User: How does a nanobody grip a helical surface where acidic side chains surround aromatic and aliphatic ones? The target is a molecular chaperone from Eubacteriales, possibly a single domain of it.

Target: MEDRVTLQKETMQELLSYSDNLIPALQTLIEELRHNVQEDTPDFLNEVITGINWEIEVYNQCVDLINEKTSYIDKKAMITAVKNLGFSLTSGNQEMVADCLEGDFLPFLNKLALACKMVLE

Starting nanobody: QVQLVESGGGLVQPGGSLRLSCVDSRSRISLRRANWYRQAPGKERELVAALGAYGDTKYADSVKGRFTISRDNAKNTVYLQMRDLKPEDTAVYYCNLIPEGSSEDGPWGQGTQVTVSS

Expert: It has to cover nonpolar surface without stranding the charges nearby. Here CDR1 and CDR2 make most of the contacts, and numbering is sequential along each chain. All structures and outcomes are computed predictions, not measurements.

User: What does the first step, isoleucine in place of Leu31 in CDR1, do?

Expert: It scores far below the parent sequence. Leu31 nestles among the target's Tyr18, Asn21, Leu22, Ala25, Glu47 and Val48, whereas the variant cannot be placed reliably. Isoleucine branches closer to the backbone, which probably fits this hollow badly.

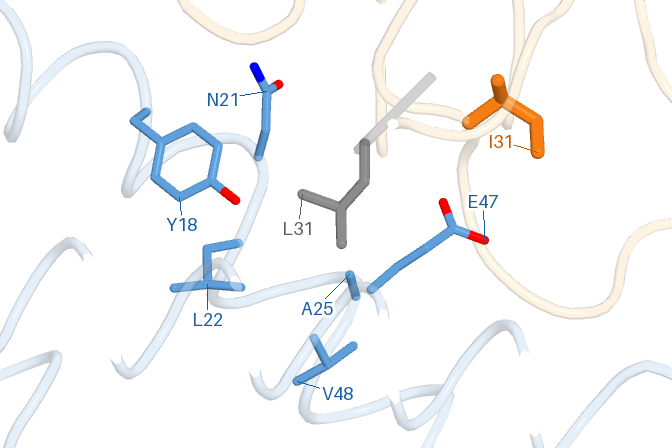
Isoleucine in place of Leu31, overlaid on the parent's pose near target Tyr18, Leu22 and Val48, with the old side chain gray, the new orange and the target blue. Here and below, any dashes link polar atoms that lie close in one sampled model; the text goes by what most predictions agree on, which may be fewer bonds.

User: And arginine in place of Tyr54, in CDR2?

Expert: Predicted affinity is about unchanged, so tyrosine stays. Both lie against the target's Glu14, Tyr18 and Trp54. Arginine adds a salt bridge to Glu14, perhaps offset as framework Asn73 loses its hydrogen bond to the target's Asp20 backbone.

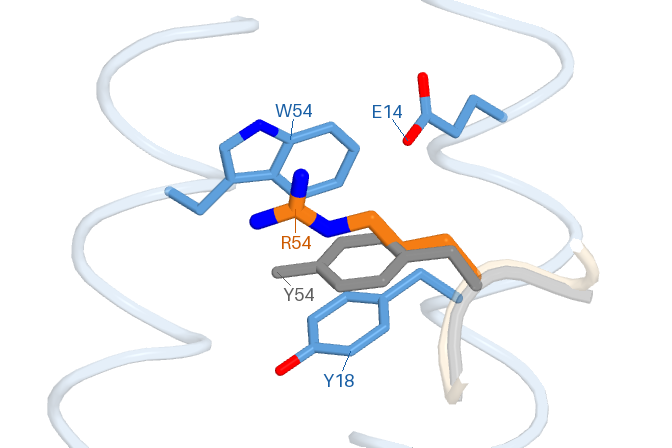
Arginine in place of Tyr54, beside target Glu14, Tyr18 and Trp54.

User: What about glycine in place of Arg26, leucine in place of Arg28 and aspartate in place of Ser30?

Expert: This is a much poorer predicted binder, with no dependable pose. In the parent, both arginines pair with the target's Asp40, and Arg28 also with its Glu32. Removing them while adding an acid plausibly sets CDR1 against an acidic patch.

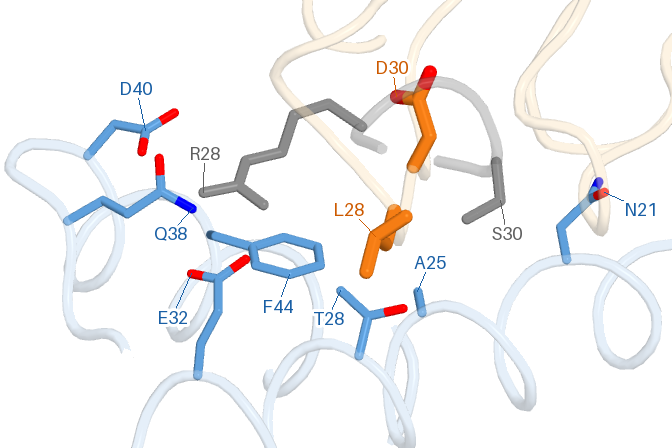
Leucine and aspartate in place of Arg28 and Ser30, overlaid on the parent's pose near target Asn21, Glu32 and Asp40.

User: Asparagine in place of Ser30, alone?

Expert: It comes out behind in the prediction. Serine hydrogen-bonds to the target's Asn21 backbone. Asparagine may not reproduce that, but its pose is too uncertain to tell.

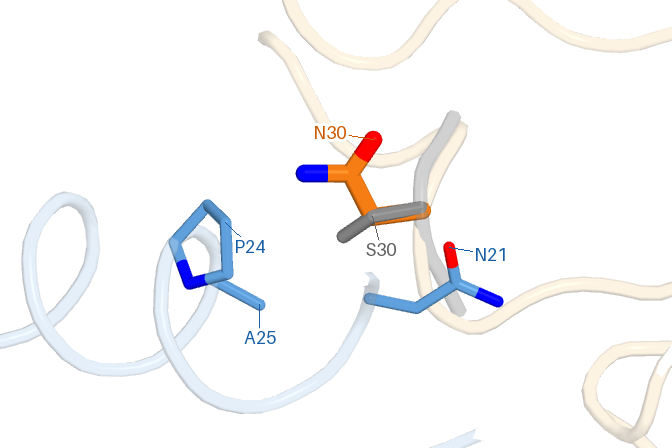
Asparagine in place of Ser30, near target Asn21, Pro24 and Ala25.

User: Phenylalanine in place of Arg28, asparagine in place of Leu31 and histidine in place of Tyr54?

Expert: Predicted affinity is far lower, and no convincing complex emerges. The edits remove Arg28's salt bridges, put an amide into Leu31's largely nonpolar hollow and shrink the ring beside the target's Trp54. Any of these could be responsible.

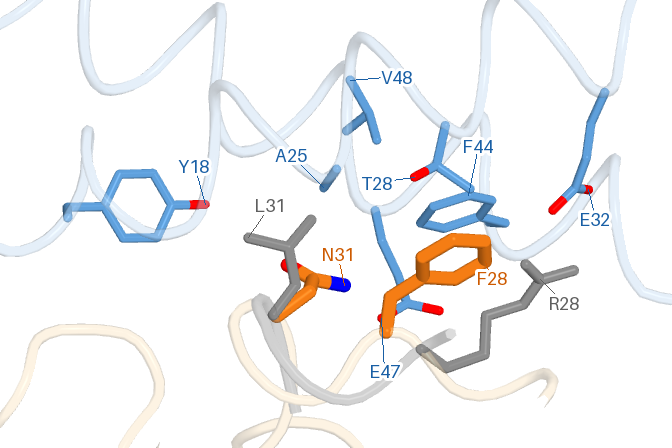
Phenylalanine and asparagine in place of Arg28 and Leu31, overlaid on the parent's pose near target Tyr18, Glu32 and Phe44.

User: Leucine in place of Ala53, in CDR2?

Expert: It scores above the parent sequence and is carried forward. Like alanine, it touches the target's Tyr18 and hydrogen-bonds through its backbone to Asn21, although Leu31 loses contact with Asn21. The contacts alone don't explain the gain; leucine may cover more of the aromatic ring.

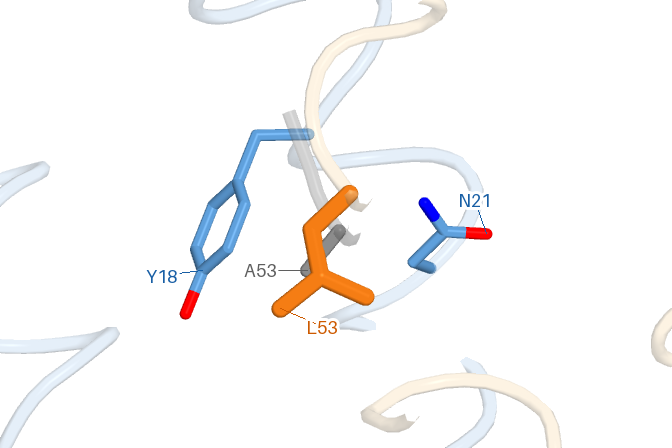
Leucine in place of Ala53, beside target Tyr18 and Asn21.

User: Lysine in place of both Arg26 and Arg28, with alanine in place of Leu53?

Expert: The combination is predicted to destabilize the complex. Lys26 pairs with the target's Glu39 instead of Asp40, and Lys28 keeps the bridges to Glu32 and Asp40. But Ala53 only grazes the target's Tyr18 and Asn21, and Ser30 lets go of Asn21. Given the previous step, losing leucine is a likely contributor.

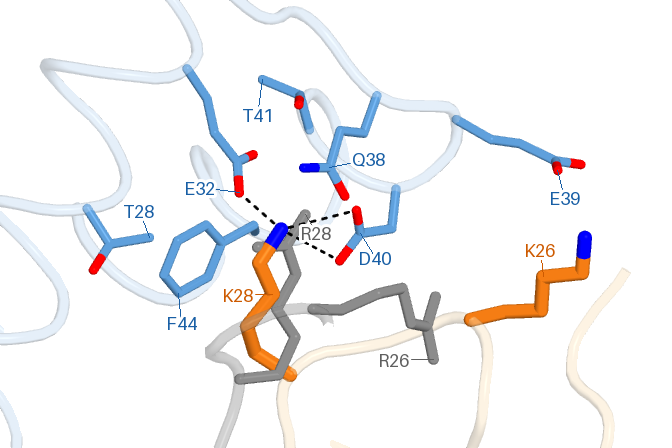
Lysines in place of Arg26 and Arg28, near target Glu32, Glu39 and Asp40.

User: Lysine in place of Arg28, proline in place of Ser30 and tyrosine in place of Leu53?

Expert: This falls far behind in the prediction, without a trustworthy pose. Lysine has just shown it can keep the salt bridges, so suspicion falls on proline restricting the loop or tyrosine crowding the target's Tyr18.

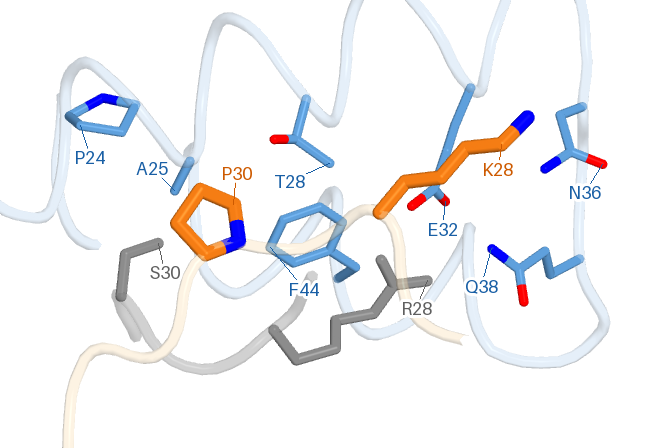
Lysine and proline in place of Arg28 and Ser30, overlaid on the parent's pose near target Pro24, Glu32 and Phe44.

User: Lysine in place of Arg26 and Arg28 again, with tyrosine in place of Ser30?

Expert: This is a better predicted binder and becomes the parent sequence. Tyr30 gives up serine's bond to the target's Asn21 but spreads over Pro24, Ala25, Thr28 and Phe44, hydrogen-bonding to Thr28. Lys28 keeps both bridges and adds a backbone hydrogen bond with the target's Asp40, while Lys26 makes little contact. Leu53 now bonds backbone to backbone with the target's Tyr18. The extra nonpolar coverage is a plausible cause, though not an isolated one.

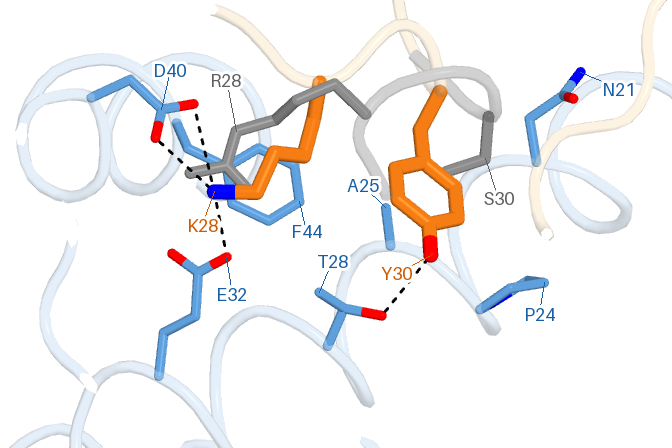
Lysine and tyrosine in place of Arg28 and Ser30, near target Pro24, Thr28, Asp40 and Phe44.

User: Leucine in place of Arg32 in CDR1, with isoleucine in place of Leu53?

Expert: The pair scores well below the parent sequence. Leucine cannot replace Arg32's salt bridge to the target's Glu47. Ile53 still meets the target's Tyr18 but loses that backbone bond and the Asn21 contact. Either loss could matter.

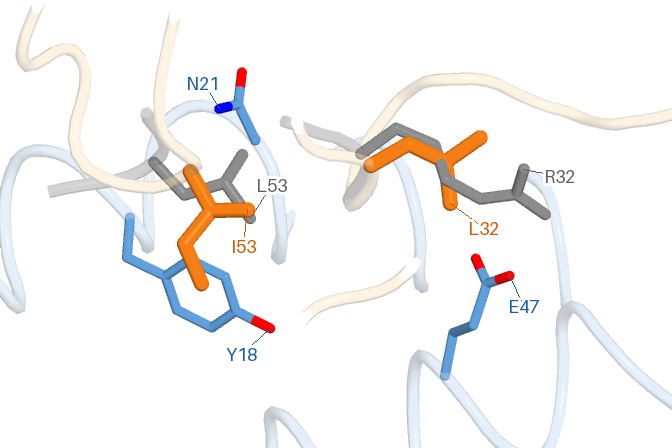
Leucine and isoleucine in place of Arg32 and Leu53, near target Tyr18, Asn21 and Glu47.

User: Isoleucine in place of Tyr30 and lysine in place of Tyr54?

Expert: Predicted affinity is higher, and both edits are kept. Ile30 leaves the target's Thr28 but still covers Pro24, Ala25 and Phe44, and gains contact and a backbone hydrogen bond with Asn21. Lys54 keeps tyrosine's neighbors. Pro99 in CDR3 now reaches the target's Glu47, while Asn73 loses its bond to Asn21. The credit cannot be divided between the edits.

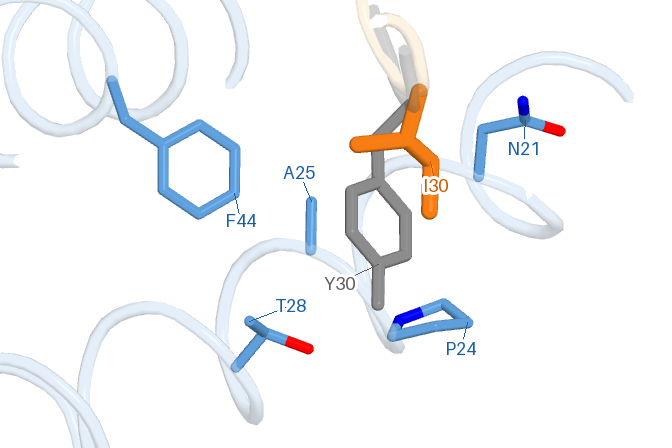
Isoleucine in place of Tyr30, among target Asn21, Pro24, Ala25 and Phe44.

User: Methionine in place of Lys54?

Expert: It is predicted to destabilize the complex greatly. Methionine touches the same target residues, Glu14, Tyr18 and Trp54, so the contacts don't explain it. Tyrosine, arginine and lysine all have polar tips, which may suit the neighboring Glu14.

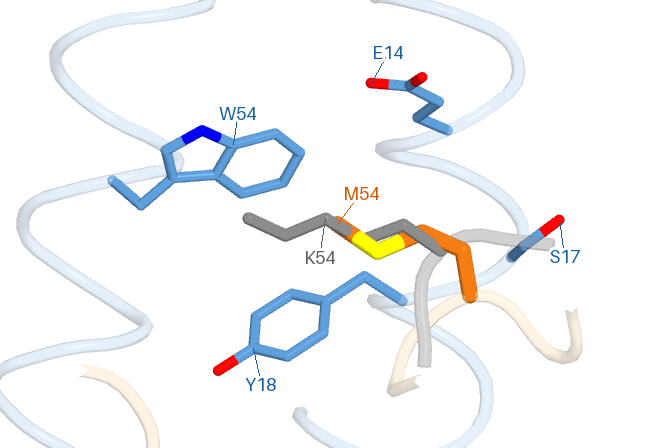
Methionine in place of Lys54, beside target Glu14, Tyr18 and Trp54.

User: Arginine in place of Lys26, leucine in place of Lys28 and histidine in place of Leu53?

Expert: The variant scores far lower, and its placement is unresolved. Leucine cannot make Lys28's bridges to the target's Glu32 and Asp40, and histidine brings polarity against its Tyr18. Restoring Arg26 evidently does not compensate.

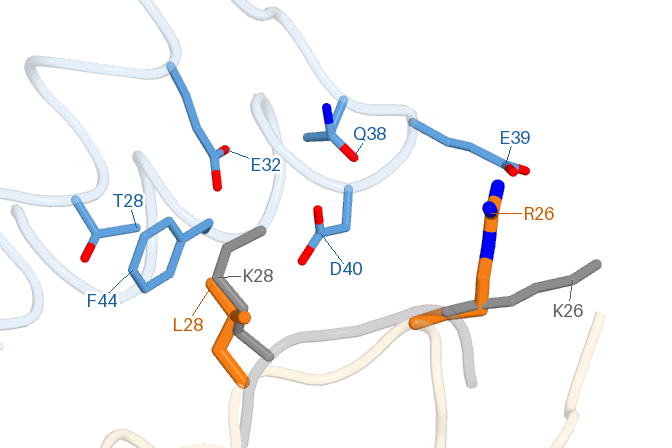
Arginine and leucine in place of Lys26 and Lys28, overlaid on the parent's pose near target Glu32, Asp40 and Phe44.

User: Arginine in place of Ser27 and phenylalanine in place of Arg32?

Expert: They come out far behind in the prediction, with no settled pose. Ser27 only skims the target's Asp40, so losing Arg32's bridge to Glu47 is the likelier cause, although it again goes untested alone.

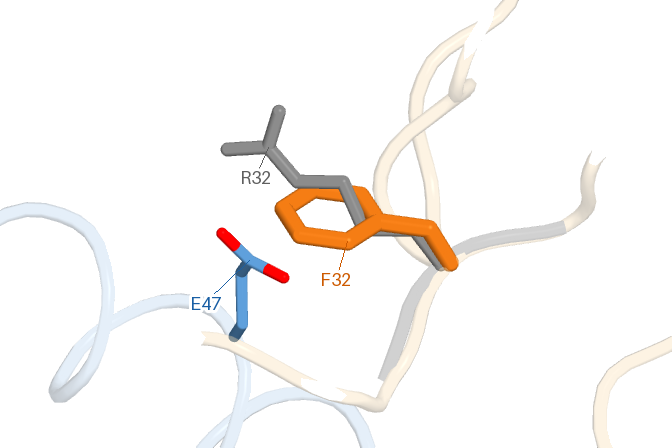
Phenylalanine in place of Arg32, overlaid on the parent's pose beside target Glu47.

User: Aspartate in place of Lys26, lysine in place of Ser27 and leucine in place of Ile30?

Expert: Predicted affinity is much lower. Asp26 brings negative charge near the target's Asp40, and Lys27 finds no lasting partner. Leu30 keeps the target's Pro24 and Ala25 but loses Asn21 and Phe44, while Leu31 slips off Tyr18. Repulsion and a looser fit probably both contribute.

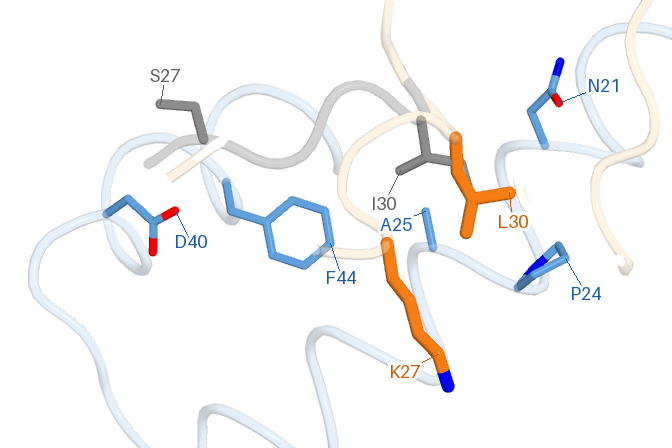
Lysine and leucine in place of Ser27 and Ile30, near target Pro24, Ala25, Asp40 and Phe44.

User: Isoleucine in place of Lys26, glycine in place of Ser27 and glutamate in place of Gly55?

Expert: This is a far poorer predicted binder, with an uncertain pose. The original residues hardly meet the target, so lost contacts explain little. Altered loop shape or added negative charge near an acidic surface may be responsible.

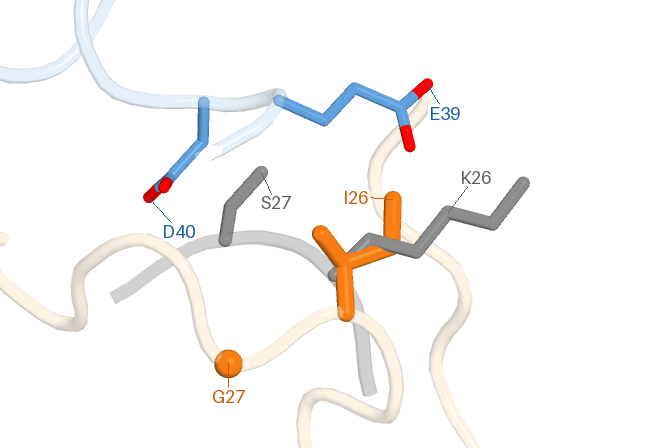
Isoleucine and glycine in place of Lys26 and Ser27, overlaid on the parent's pose near target Glu39 and Asp40.

User: Arginine in place of Lys28, serine in place of Ile30 and alanine in place of Leu53?

Expert: These reversions score far below the parent sequence. Arg28 keeps the salt bridges but not the backbone bond with the target's Asp40. Ser30 abandons the target's Pro24, Ala25 and Phe44, Ala53 offers Tyr18 less surface, and Lys54 leaves Glu14. Reduced nonpolar coverage is a reasonable reading.

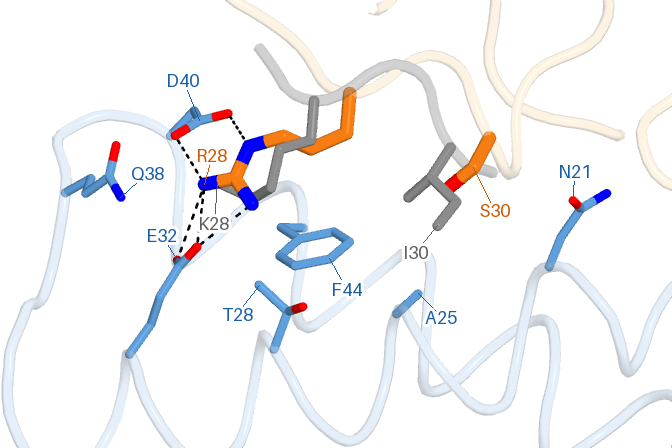
Arginine and serine in place of Lys28 and Ile30, near target Asn21, Glu32, Asp40 and Phe44.

User: Which design is best overall?

Expert: The one with Lys26, Lys28, Ile30, Leu53 and Lys54. Its predicted affinity is far higher than the start's, and its interface is modelled with confidence.

Final nanobody: QVQLVESGGGLVQPGGSLRLSCVDSKSKIILRRANWYRQAPGKERELVAALGLKGDTKYADSVKGRFTISRDNAKNTVYLQMRDLKPEDTAVYYCNLIPEGSSEDGPWGQGTQVTVSS

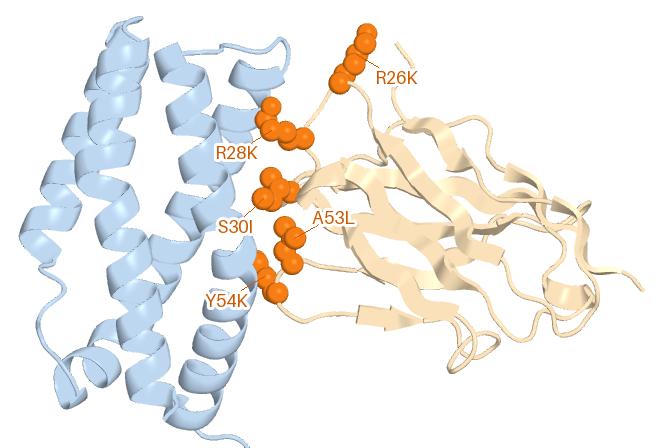
The final complex, with the target pale blue, the nanobody pale orange and side chains that differ from the start as orange spheres.

User: So what does this target want from a binder?

Expert: The predictions favor a nonpolar center flanked by positive charges. The center is Leu31 in the hollow by the target's Tyr18, Leu22 and Val48, Ile30 over its Pro24, Ala25 and Phe44, and Leu53 against its Tyr18. Around these, they favor lysine or arginine at binder position 28 for the target's Glu32 and Asp40, Arg32 for its Glu47, and a long, polar-tipped residue at position 54 near its Glu14.

They disfavor isoleucine at 31, asparagine at 30 and methionine at 54, each tested alone. On weaker evidence from combined edits, they also disfavor uncharged residues at 28 or 32 and acidic ones in the contacting loops.